The target is the tRNA-binding domain of the phenylalanine--tRNA ligase beta subunit from Lactobacillus johnsonii.

Target sequence: AEGLKKIVVGHILECEDIEGTHLHKCQVDVGEEEPIQIVCGAPNVAAGEDVIVALHGARIAGNEKIKRGKIRGIKSNGMICGLQEIGFEDKVVPAKYADGIFVFPKDADVKPGEEVY

Starting nanobody, numbered sequentially along the chain: EVQLVESGGGLVQPGGSLTLSCAASGSIFSIDLWAWYRQAPGKKRELVAEINSGGSTKYMDSVKGRFTISRDNAKNSVYLQMNSLRAEDTAVYYCAAIVRLGVVHITEHWGQGTLVTVSS

Predicted starting complex, target first:
């Protein structure tokens, strides 16, 4: 969609619990030389998943810009997205993704760094 | 533009009590985690207490039994009841929140701090 630049496929390499929280520290391959670290609070995030990543500087639905930040002192350099973040209305989002991130089916032929539109 | 504003700090004698409050304003979907931190002069900032969306709490060892964290979701507020205060509790207290701006969009925000002084 127009305005969704820097929205790419990512592959979650590592997904560690952040002690005392529901959050996860993820190392995500986005097609760059090194993976990027992203903090994610979605209940369905796990290592091995292919996901939608908004890189730093990306604009998601509502023209919100994704910035580098910290959560609990842990750096986060992007966002792992749900379908709502890339512009789908709640009423058309399948129930299994309504409260979390979008995960590509295992048979999807997607590669890290590939633009998602 | 989420803002956190602390209040309730002040001067209190050893053995006394204070209640700290912090209110969040702005466009907020929900608050996943409230926390109180403190920083004494010359020391690193430390986590004092936290409370998650389900009401589960965690405290640093030195304040267990003396401090109680609570939240009021209708007011987007968090509280820290501090009893049996000691000189070592003297610090600037900061509230922090892990805020949802949407279903998966999370950010962290901090207040400006409120000074608590425990002294004779």
């Amino acid at each position: 969609a127009e305005g969704l630049k820097k929205i790419v496929v990512g592959h979650i390499l590592e997904c560690e619990d952040i002690e005392g929280t529901h959050l996860h520290k993820c190392q995500v391959d986005v097609g760059e030389e090194e993976p990027i670290q992203i903090v994610c609070g979605a209940p369905n995030v796990a290592a091995g998943e292919d996901v939608i990543v908004a890189l730093h500087g990306a604009r998601i639905a509502g023209n919100e810009k994704i910035k580098r930040g910290k959560i609990r002192g842990i750096k986060s350099n992007g966002m792992i997205c749900g379908l709502q973040e890339i512009g789908f209305e709640d009423k058309v989002v399948p129930a299994k993704y309504a409260d979390g991130i979008f995960v590509f089916p295992k048979d999807a032929d997607v590669k890290p760094g590939e633009e998602v539109y | 533009e989420v803002q956190l504003v602390e209040s309730g700090g002040g001067l209190v004698q050893p053995g006394g009590s204070l209640t700290l409050s912090c209110a969040a304003s702005g466009s907020i979907f929900s608050i996943d985690l409230w926390a109180w931190y403190r920083q004494a002069p010359g020391k690193k900032r430390e986590l004092v207490a936290e409370i998650n969306s389900g009401g589960s709490t965690k405290y640093m060892d030195s304040v267990k039994g003396r401090f109680t964290i609570s939240r009021d979701n209708a007011k987007n507020s968090v509280y820290l009841q501090m009893n049996s205060l000691r000189a070592e509790d003297t610090a600037v207290y900061y509230c922090a929140a892990i805020v949802r701006l949407g279903v998966v969009h999370i950010t962290e925000h901090w207040g400006q701090g409120t000074l608590v002084t425990v002294s004779s």

All structures here are computed, and every effect on binding is a prediction drawn from them, not a measurement.

## Glu108 to Tyr

We begin in the nanobody's CDR3 loop with Glu108 to Tyr, and predicted affinity falls. The glutamate rests against target Ile71 and hydrogen-bonds to the backbone of target Arg72. Tyrosine spreads over the target's Gly69, Lys70, Ile71 and Ser76 but gives up that bond.

The whole nanobody also shifts: its Tyr37 picks up the Arg72 backbone, while its Asp32 lets go of target His22. Broader packing apparently does not make up for the disturbed arrangement. The starting design remains the parent sequence, the best so far and the one we build on.

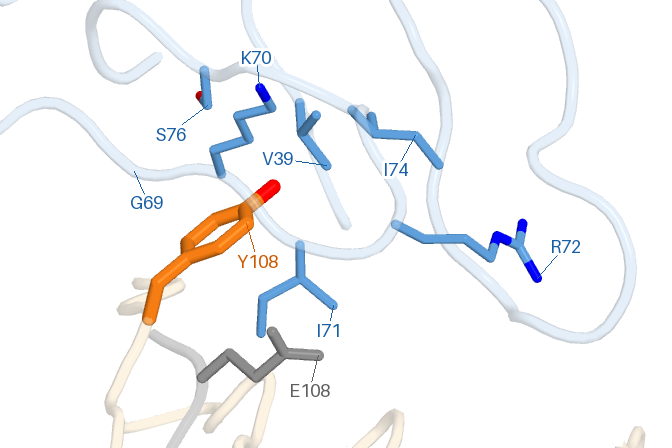
Glu108 to Tyr, with the old side chain gray, the new one orange, and target residues including Lys70, Ile71 and Arg72 blue. Throughout, dashed lines are the polar contacts of just the one model drawn; a bond that most other predictions lack is treated as absent in the text.

## Glu108 to Met

With Glu108 to Met, predicted affinity decreases. Methionine still lies against target Ile71, but it has no carboxylate to accept a hydrogen bond from the Arg72 backbone. Elsewhere, binder Asp32 loses target His22, and binder Lys58 comes close to Arg72, positive charge beside positive charge. Hydrophobic contact alone seems insufficient here.

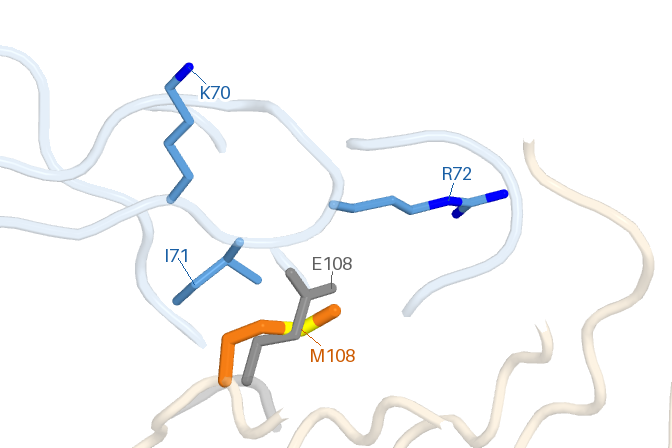
Glu108 to Met beside target Lys70, Ile71 and Arg72.

## Glu50 to Trp with Ile98 to Lys

This variant combines Glu50 to Trp in CDR2 with Ile98 to Lys in CDR3, and it is far less likely to bind, by the model. In the parent sequence, Glu50 forms a salt bridge with target Arg72, and Ile98 sits against target Ile71. The variant cannot be placed reliably on the target. Removing the acid could be costly, as could putting a charge against a hydrophobic residue, but we cannot separate the two.

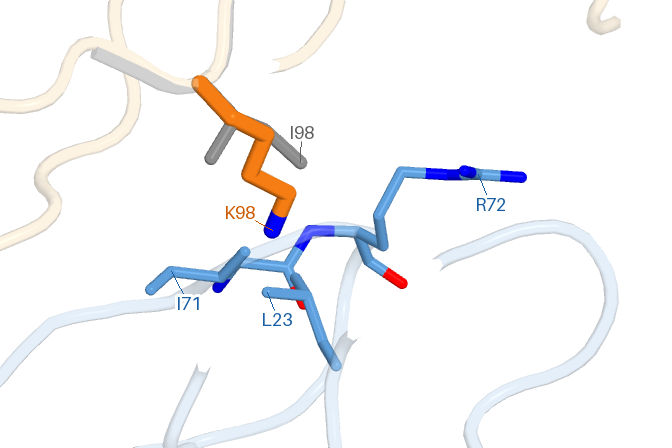
Ile98 to Lys, with the variant laid onto the earlier design's pose, near target Leu23, Ile71 and Arg72.

## Glu108 to Asn

Glu108 to Asn is predicted to diminish binding. The shorter, neutral side chain touches target Lys70 and Ile71, and its hydrogen bond goes to the backbone of Lys70 instead of Arg72. Binder Lys58 again approaches the like charge of Arg72. A neighboring hydrogen bond, it appears, does not replace what glutamate's reach and charge provide.

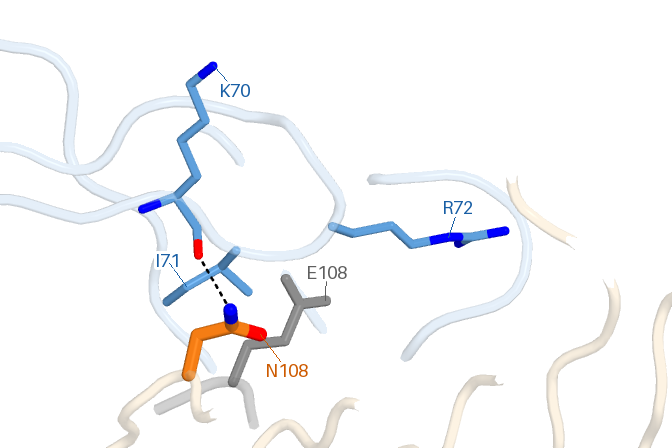
Glu108 to Asn with target Lys70, Ile71 and Arg72.

## Ile98 to Tyr

Now take Ile98 to Tyr: predicted affinity falls sharply. Where isoleucine fitted against target Ile71, we now have no trustworthy binding arrangement to inspect. A plausible reading is that the large aromatic ring does not fit a space suited to a compact, branched side chain.

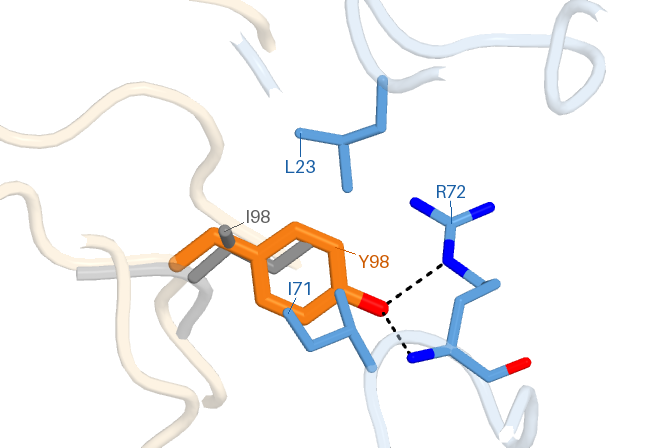
Ile98 to Tyr near target Leu23, Ile71 and Arg72.

## Glu50 to Asp

Glu50 to Asp is predicted to boost binding. Both acids form a salt bridge with target Arg72, so the contacts alone do not explain the gain. Aspartate is shorter by one methylene group and may give up less freedom in making the same pairing. We carry Asp50 forward in the new parent sequence.

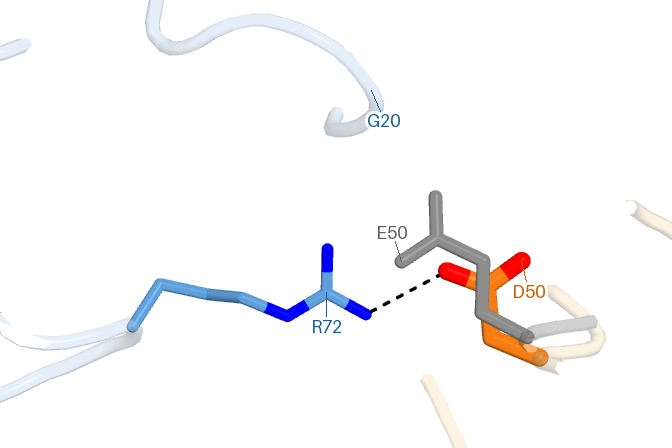
Glu50 to Asp with target Gly20 and Arg72.

## Val104 to Ala

Back in CDR3, Val104 to Ala leaves predicted affinity about the same. Valine nestles against the target's Cys81, Glu85, Gly100 and Ile101. Alanine loses that packing but keeps the hydrogen bond from its own backbone to Glu85, and binder His105 now touches Glu85 too. Either valine's packing contributes little or the neighbor compensates. The parent sequence keeps valine.

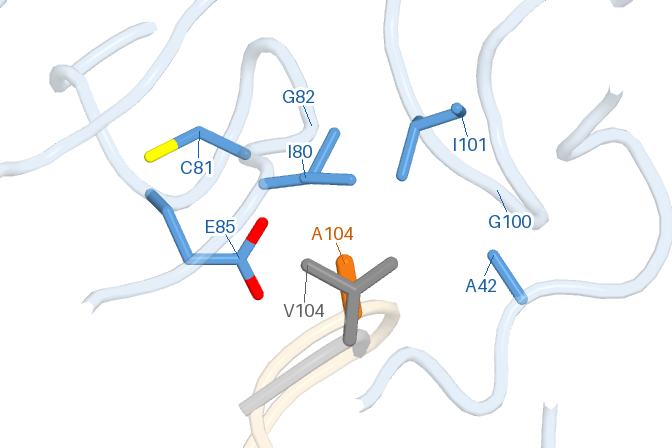
Val104 to Ala among target residues including Cys81, Glu85, Gly100 and Ile101.

## Asp32 to His

In CDR1, Asp32 to His gives a variant about as likely to bind, by the model. Aspartate touches and hydrogen-bonds to target His22. Histidine instead bonds to the backbone of target Thr21 and leans on target Leu23, while binder Val104 loses its backbone bond to target Glu85. This looks like an even trade, and Asp32 stays.

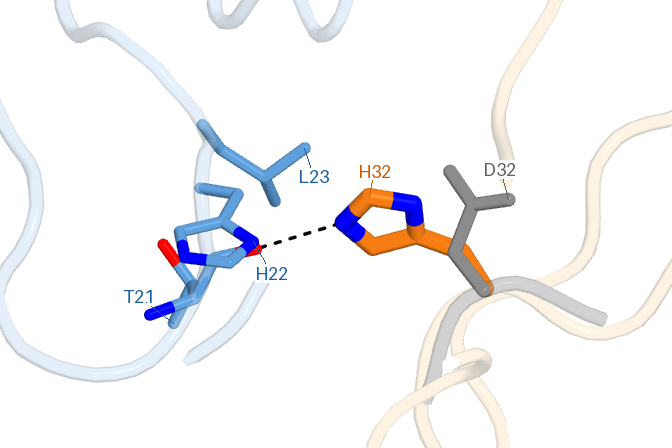
Asp32 to His beside target Thr21, His22 and Leu23.

## His105 to Val

Predicted affinity decreases steeply with His105 to Val. This CDR3 histidine lies against target Met79, and without it the model finds no dependable complex. Valine is hydrophobic, which might seem right beside methionine, but it is short and branches close to the backbone. The ring's reach, flat shape or polar nitrogens may be what this site needs.

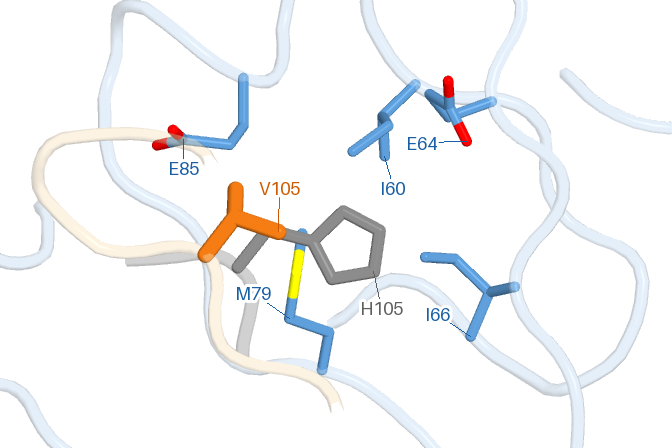
His105 to Val with target residues including Glu64, Ile66 and Met79.

## Ile98 to Leu with Glu108 to Arg

Together, Ile98 to Leu and Glu108 to Arg are predicted to diminish binding greatly. In the parent sequence, Ile98 contacts target Leu23 and Ile71, while Glu108 meets Ile71 and the Arg72 backbone. The variant's placement is too uncertain to give new contacts. Reversing a charge beside target Arg72 is a reasonable suspect, but leucine's different branching could matter too, and neither substitution is isolated.

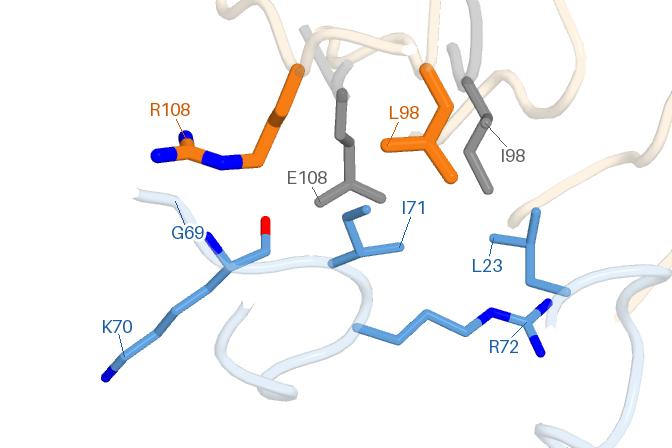
Ile98 to Leu and Glu108 to Arg near target Leu23, Lys70, Ile71 and Arg72.

## Ile98 to Glu

With Ile98 to Glu, predicted affinity falls a long way. Glutamate keeps contact with target Ile71, loses target Leu23, and forms a salt bridge with target Arg72. Notice, though, that binder Asp50 loses its own bridge to that arginine. The new acid seems to compete for a partner already taken, while placing a charge on a hydrophobic patch.

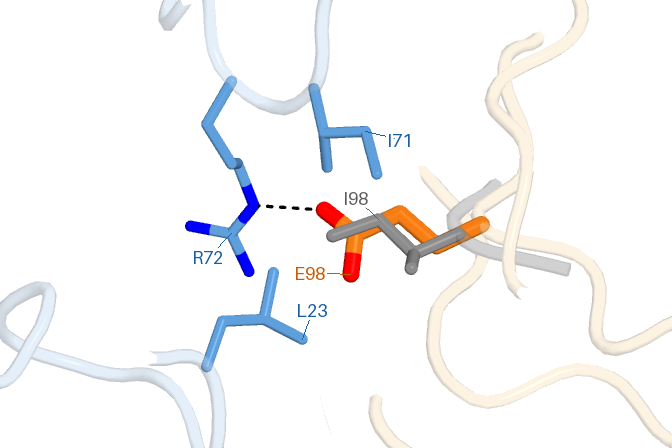
Ile98 to Glu with target Leu23, Ile71 and Arg72.

## Ala35 to Ile

Ala35 to Ile, in CDR1, makes the nanobody less likely to bind, by the model. Alanine only grazes target Arg72, and isoleucine makes no consistent contact with the target. The contacts offer little explanation, though the added bulk might disturb neighboring binder side chains.

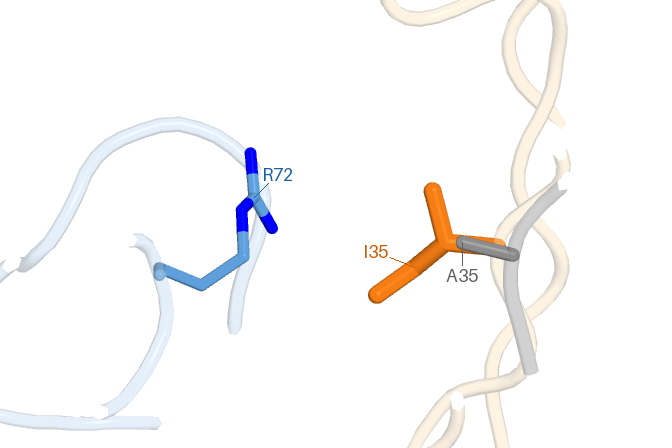
Ala35 to Ile and target Arg72.

## Leu33 to Tyr

Also in CDR1 we have Leu33 to Tyr, and predicted affinity rises. Leucine hardly reaches target Thr21 and Arg72. Tyrosine settles against target Thr21 and His22, hydrogen-bonding to both the backbone and the side chain of His22. In addition, binder Ile98 gains contact with Arg72, and binder Arg100 recovers a bond to His22 seen in the starting design.

A ring tipped with a hydroxyl probably suits this polar loop because it offers packing and hydrogen bonding together. Tyr33 joins Asp50 in the parent sequence.

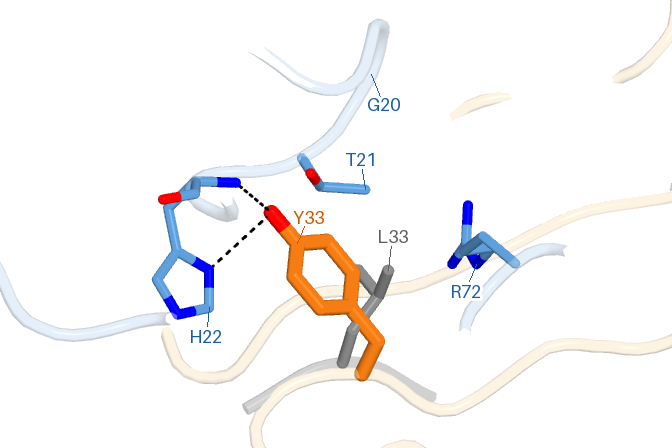
Leu33 to Tyr beside target Gly20, Thr21, His22 and Arg72.

## Leu101 to Arg

The CDR3 substitution Leu101 to Arg is predicted to diminish binding severely. Leucine merely brushes target Glu64, whereas arginine forms a salt bridge with it. But binder Tyr33 loses its packing against target Thr21 and its hydrogen bonds to target His22, and now touches target Arg72. The likely lesson is that an attractive local charge pair can cost more elsewhere than it brings.

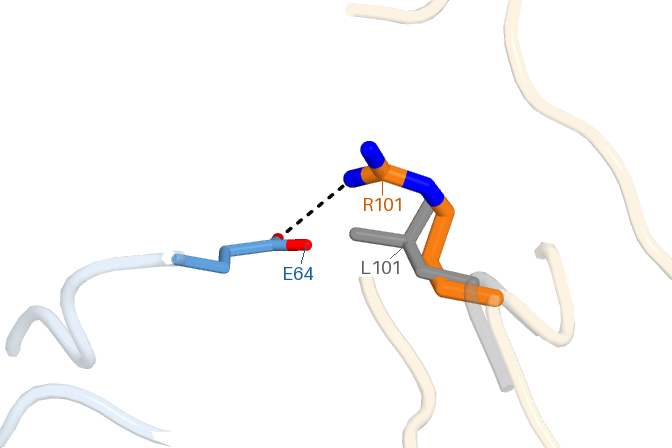
Leu101 to Arg and target Glu64.

## Val104 to Leu with Thr107 to Gln

When Val104 to Leu is paired with Thr107 to Gln, both in CDR3, predicted affinity increases. In the parent sequence, valine touches target Cys81, Glu85 and Gly100. Leucine gives up Cys81, keeps the others, and reaches target Ala42 and Ile101, while its backbone hydrogen-bonds to Glu85. Binder residue 107 only skims target Ile71, before and after.

Fuller packing by leucine is a tempting explanation, but neither substitution is tested alone, and alanine at 104 made little difference. The credit stays with the pair, and both enter the parent sequence.

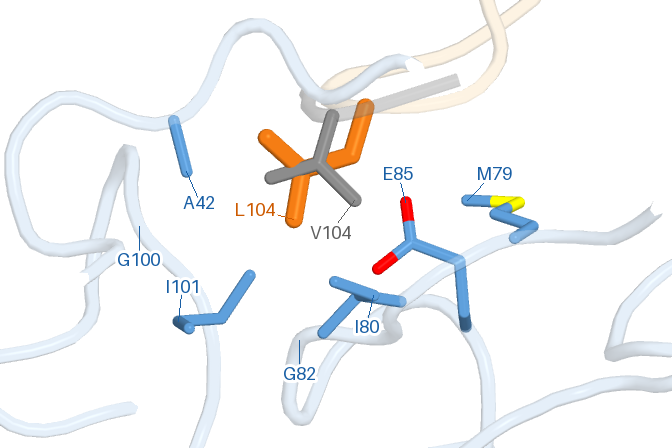
Val104 to Leu among target residues including Ala42, Glu85, Gly100 and Ile101.

## Glu108 to Ser

Glu108 to Ser leaves the nanobody much less likely to bind, by the model. No convincing bound arrangement emerges. Serine is probably too short either to cover target Ile71 or to reach the Arg72 backbone as glutamate does. Like every other replacement tried here, it also removes the negative charge.

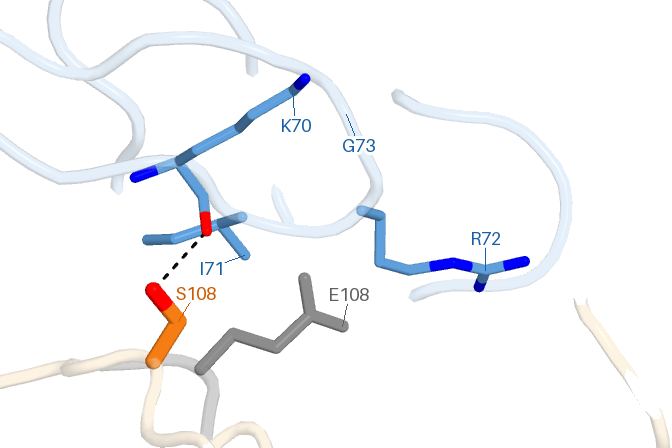
Glu108 to Ser near target Lys70, Ile71, Arg72 and Gly73.

## Val103 to Lys

With Val103 to Lys in CDR3, predicted affinity is essentially unchanged. Valine's packing against target Gln84 and Asp99 gives way to a salt bridge with target Asp90 and a hydrogen bond to the backbone of target Ala98. Binder Ile106 gains contact with target Cys40, but binder Leu104 loses its backbone bond to target Glu85. Gains and losses seem to cancel, and Val103 stays.

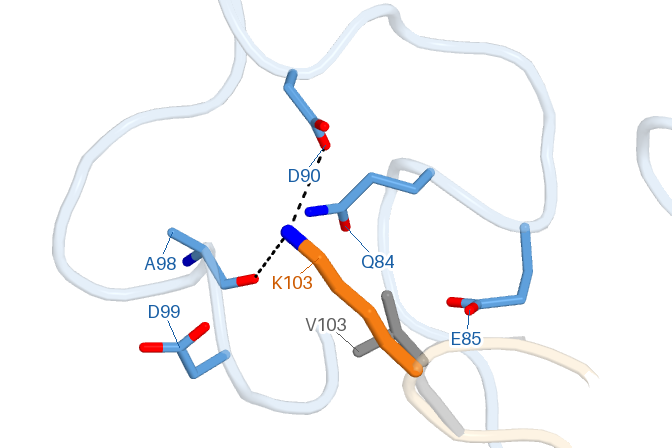
Val103 to Lys with target residues including Gln84, Asp90, Ala98 and Asp99.

## The resulting design

The best design overall carries Leu33 to Tyr, Glu50 to Asp, Val104 to Leu and Thr107 to Gln. Its predicted affinity is far higher than the starting nanobody's, and its interface is modeled with confidence.

Final sequence: EVQLVESGGGLVQPGGSLTLSCAASGSIFSIDYWAWYRQAPGKKRELVADINSGGSTKYMDSVKGRFTISRDNAKNSVYLQMNSLRAEDTAVYYCAAIVRLGVLHIQEHWGQGTLVTVSS

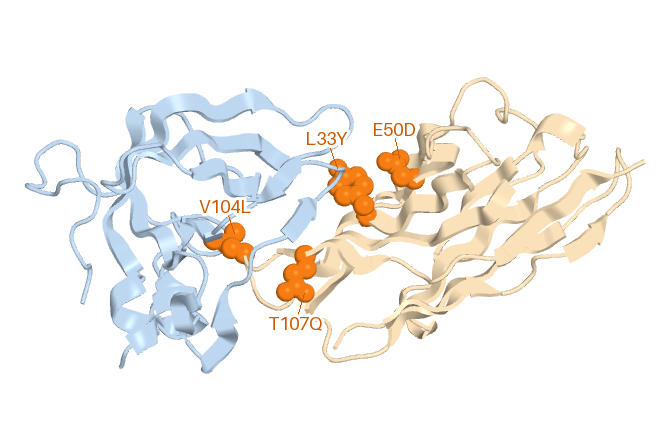
The whole final complex, with the target pale blue, the binder pale orange, and side chains that differ from the start as orange spheres.

So what does this target want from a binder? Around its Ile71 and Arg72, the predictions favor acids flanking compact hydrophobic side chains. Binder Asp50 pairs with the arginine's charge and Glu108 bonds to its backbone, while Ile98 and Ile106 cover target Leu23 and Ile71. Every variant that changes binder position 98 or 108 lowers predicted affinity.

At the target's Thr21 and His22, the predictions favor a hydrogen-bonding aromatic residue, binder Tyr33, alongside the polar contacts of Asp32 and Arg100. They also favor keeping binder His105, which in the final model lies against target Ile66 and Met79 and bonds to Glu64. Binder positions 32, 103 and 104 look more tolerant, with Leu104 preferred in company with Gln107.

The predictions argue against charge or an aromatic ring at binder position 98, losing the glutamate at 108, shrinking 105 to valine, and enlarging 35 to isoleucine. They also discourage new salt bridges that come at the expense of existing contacts with target His22 or Arg72.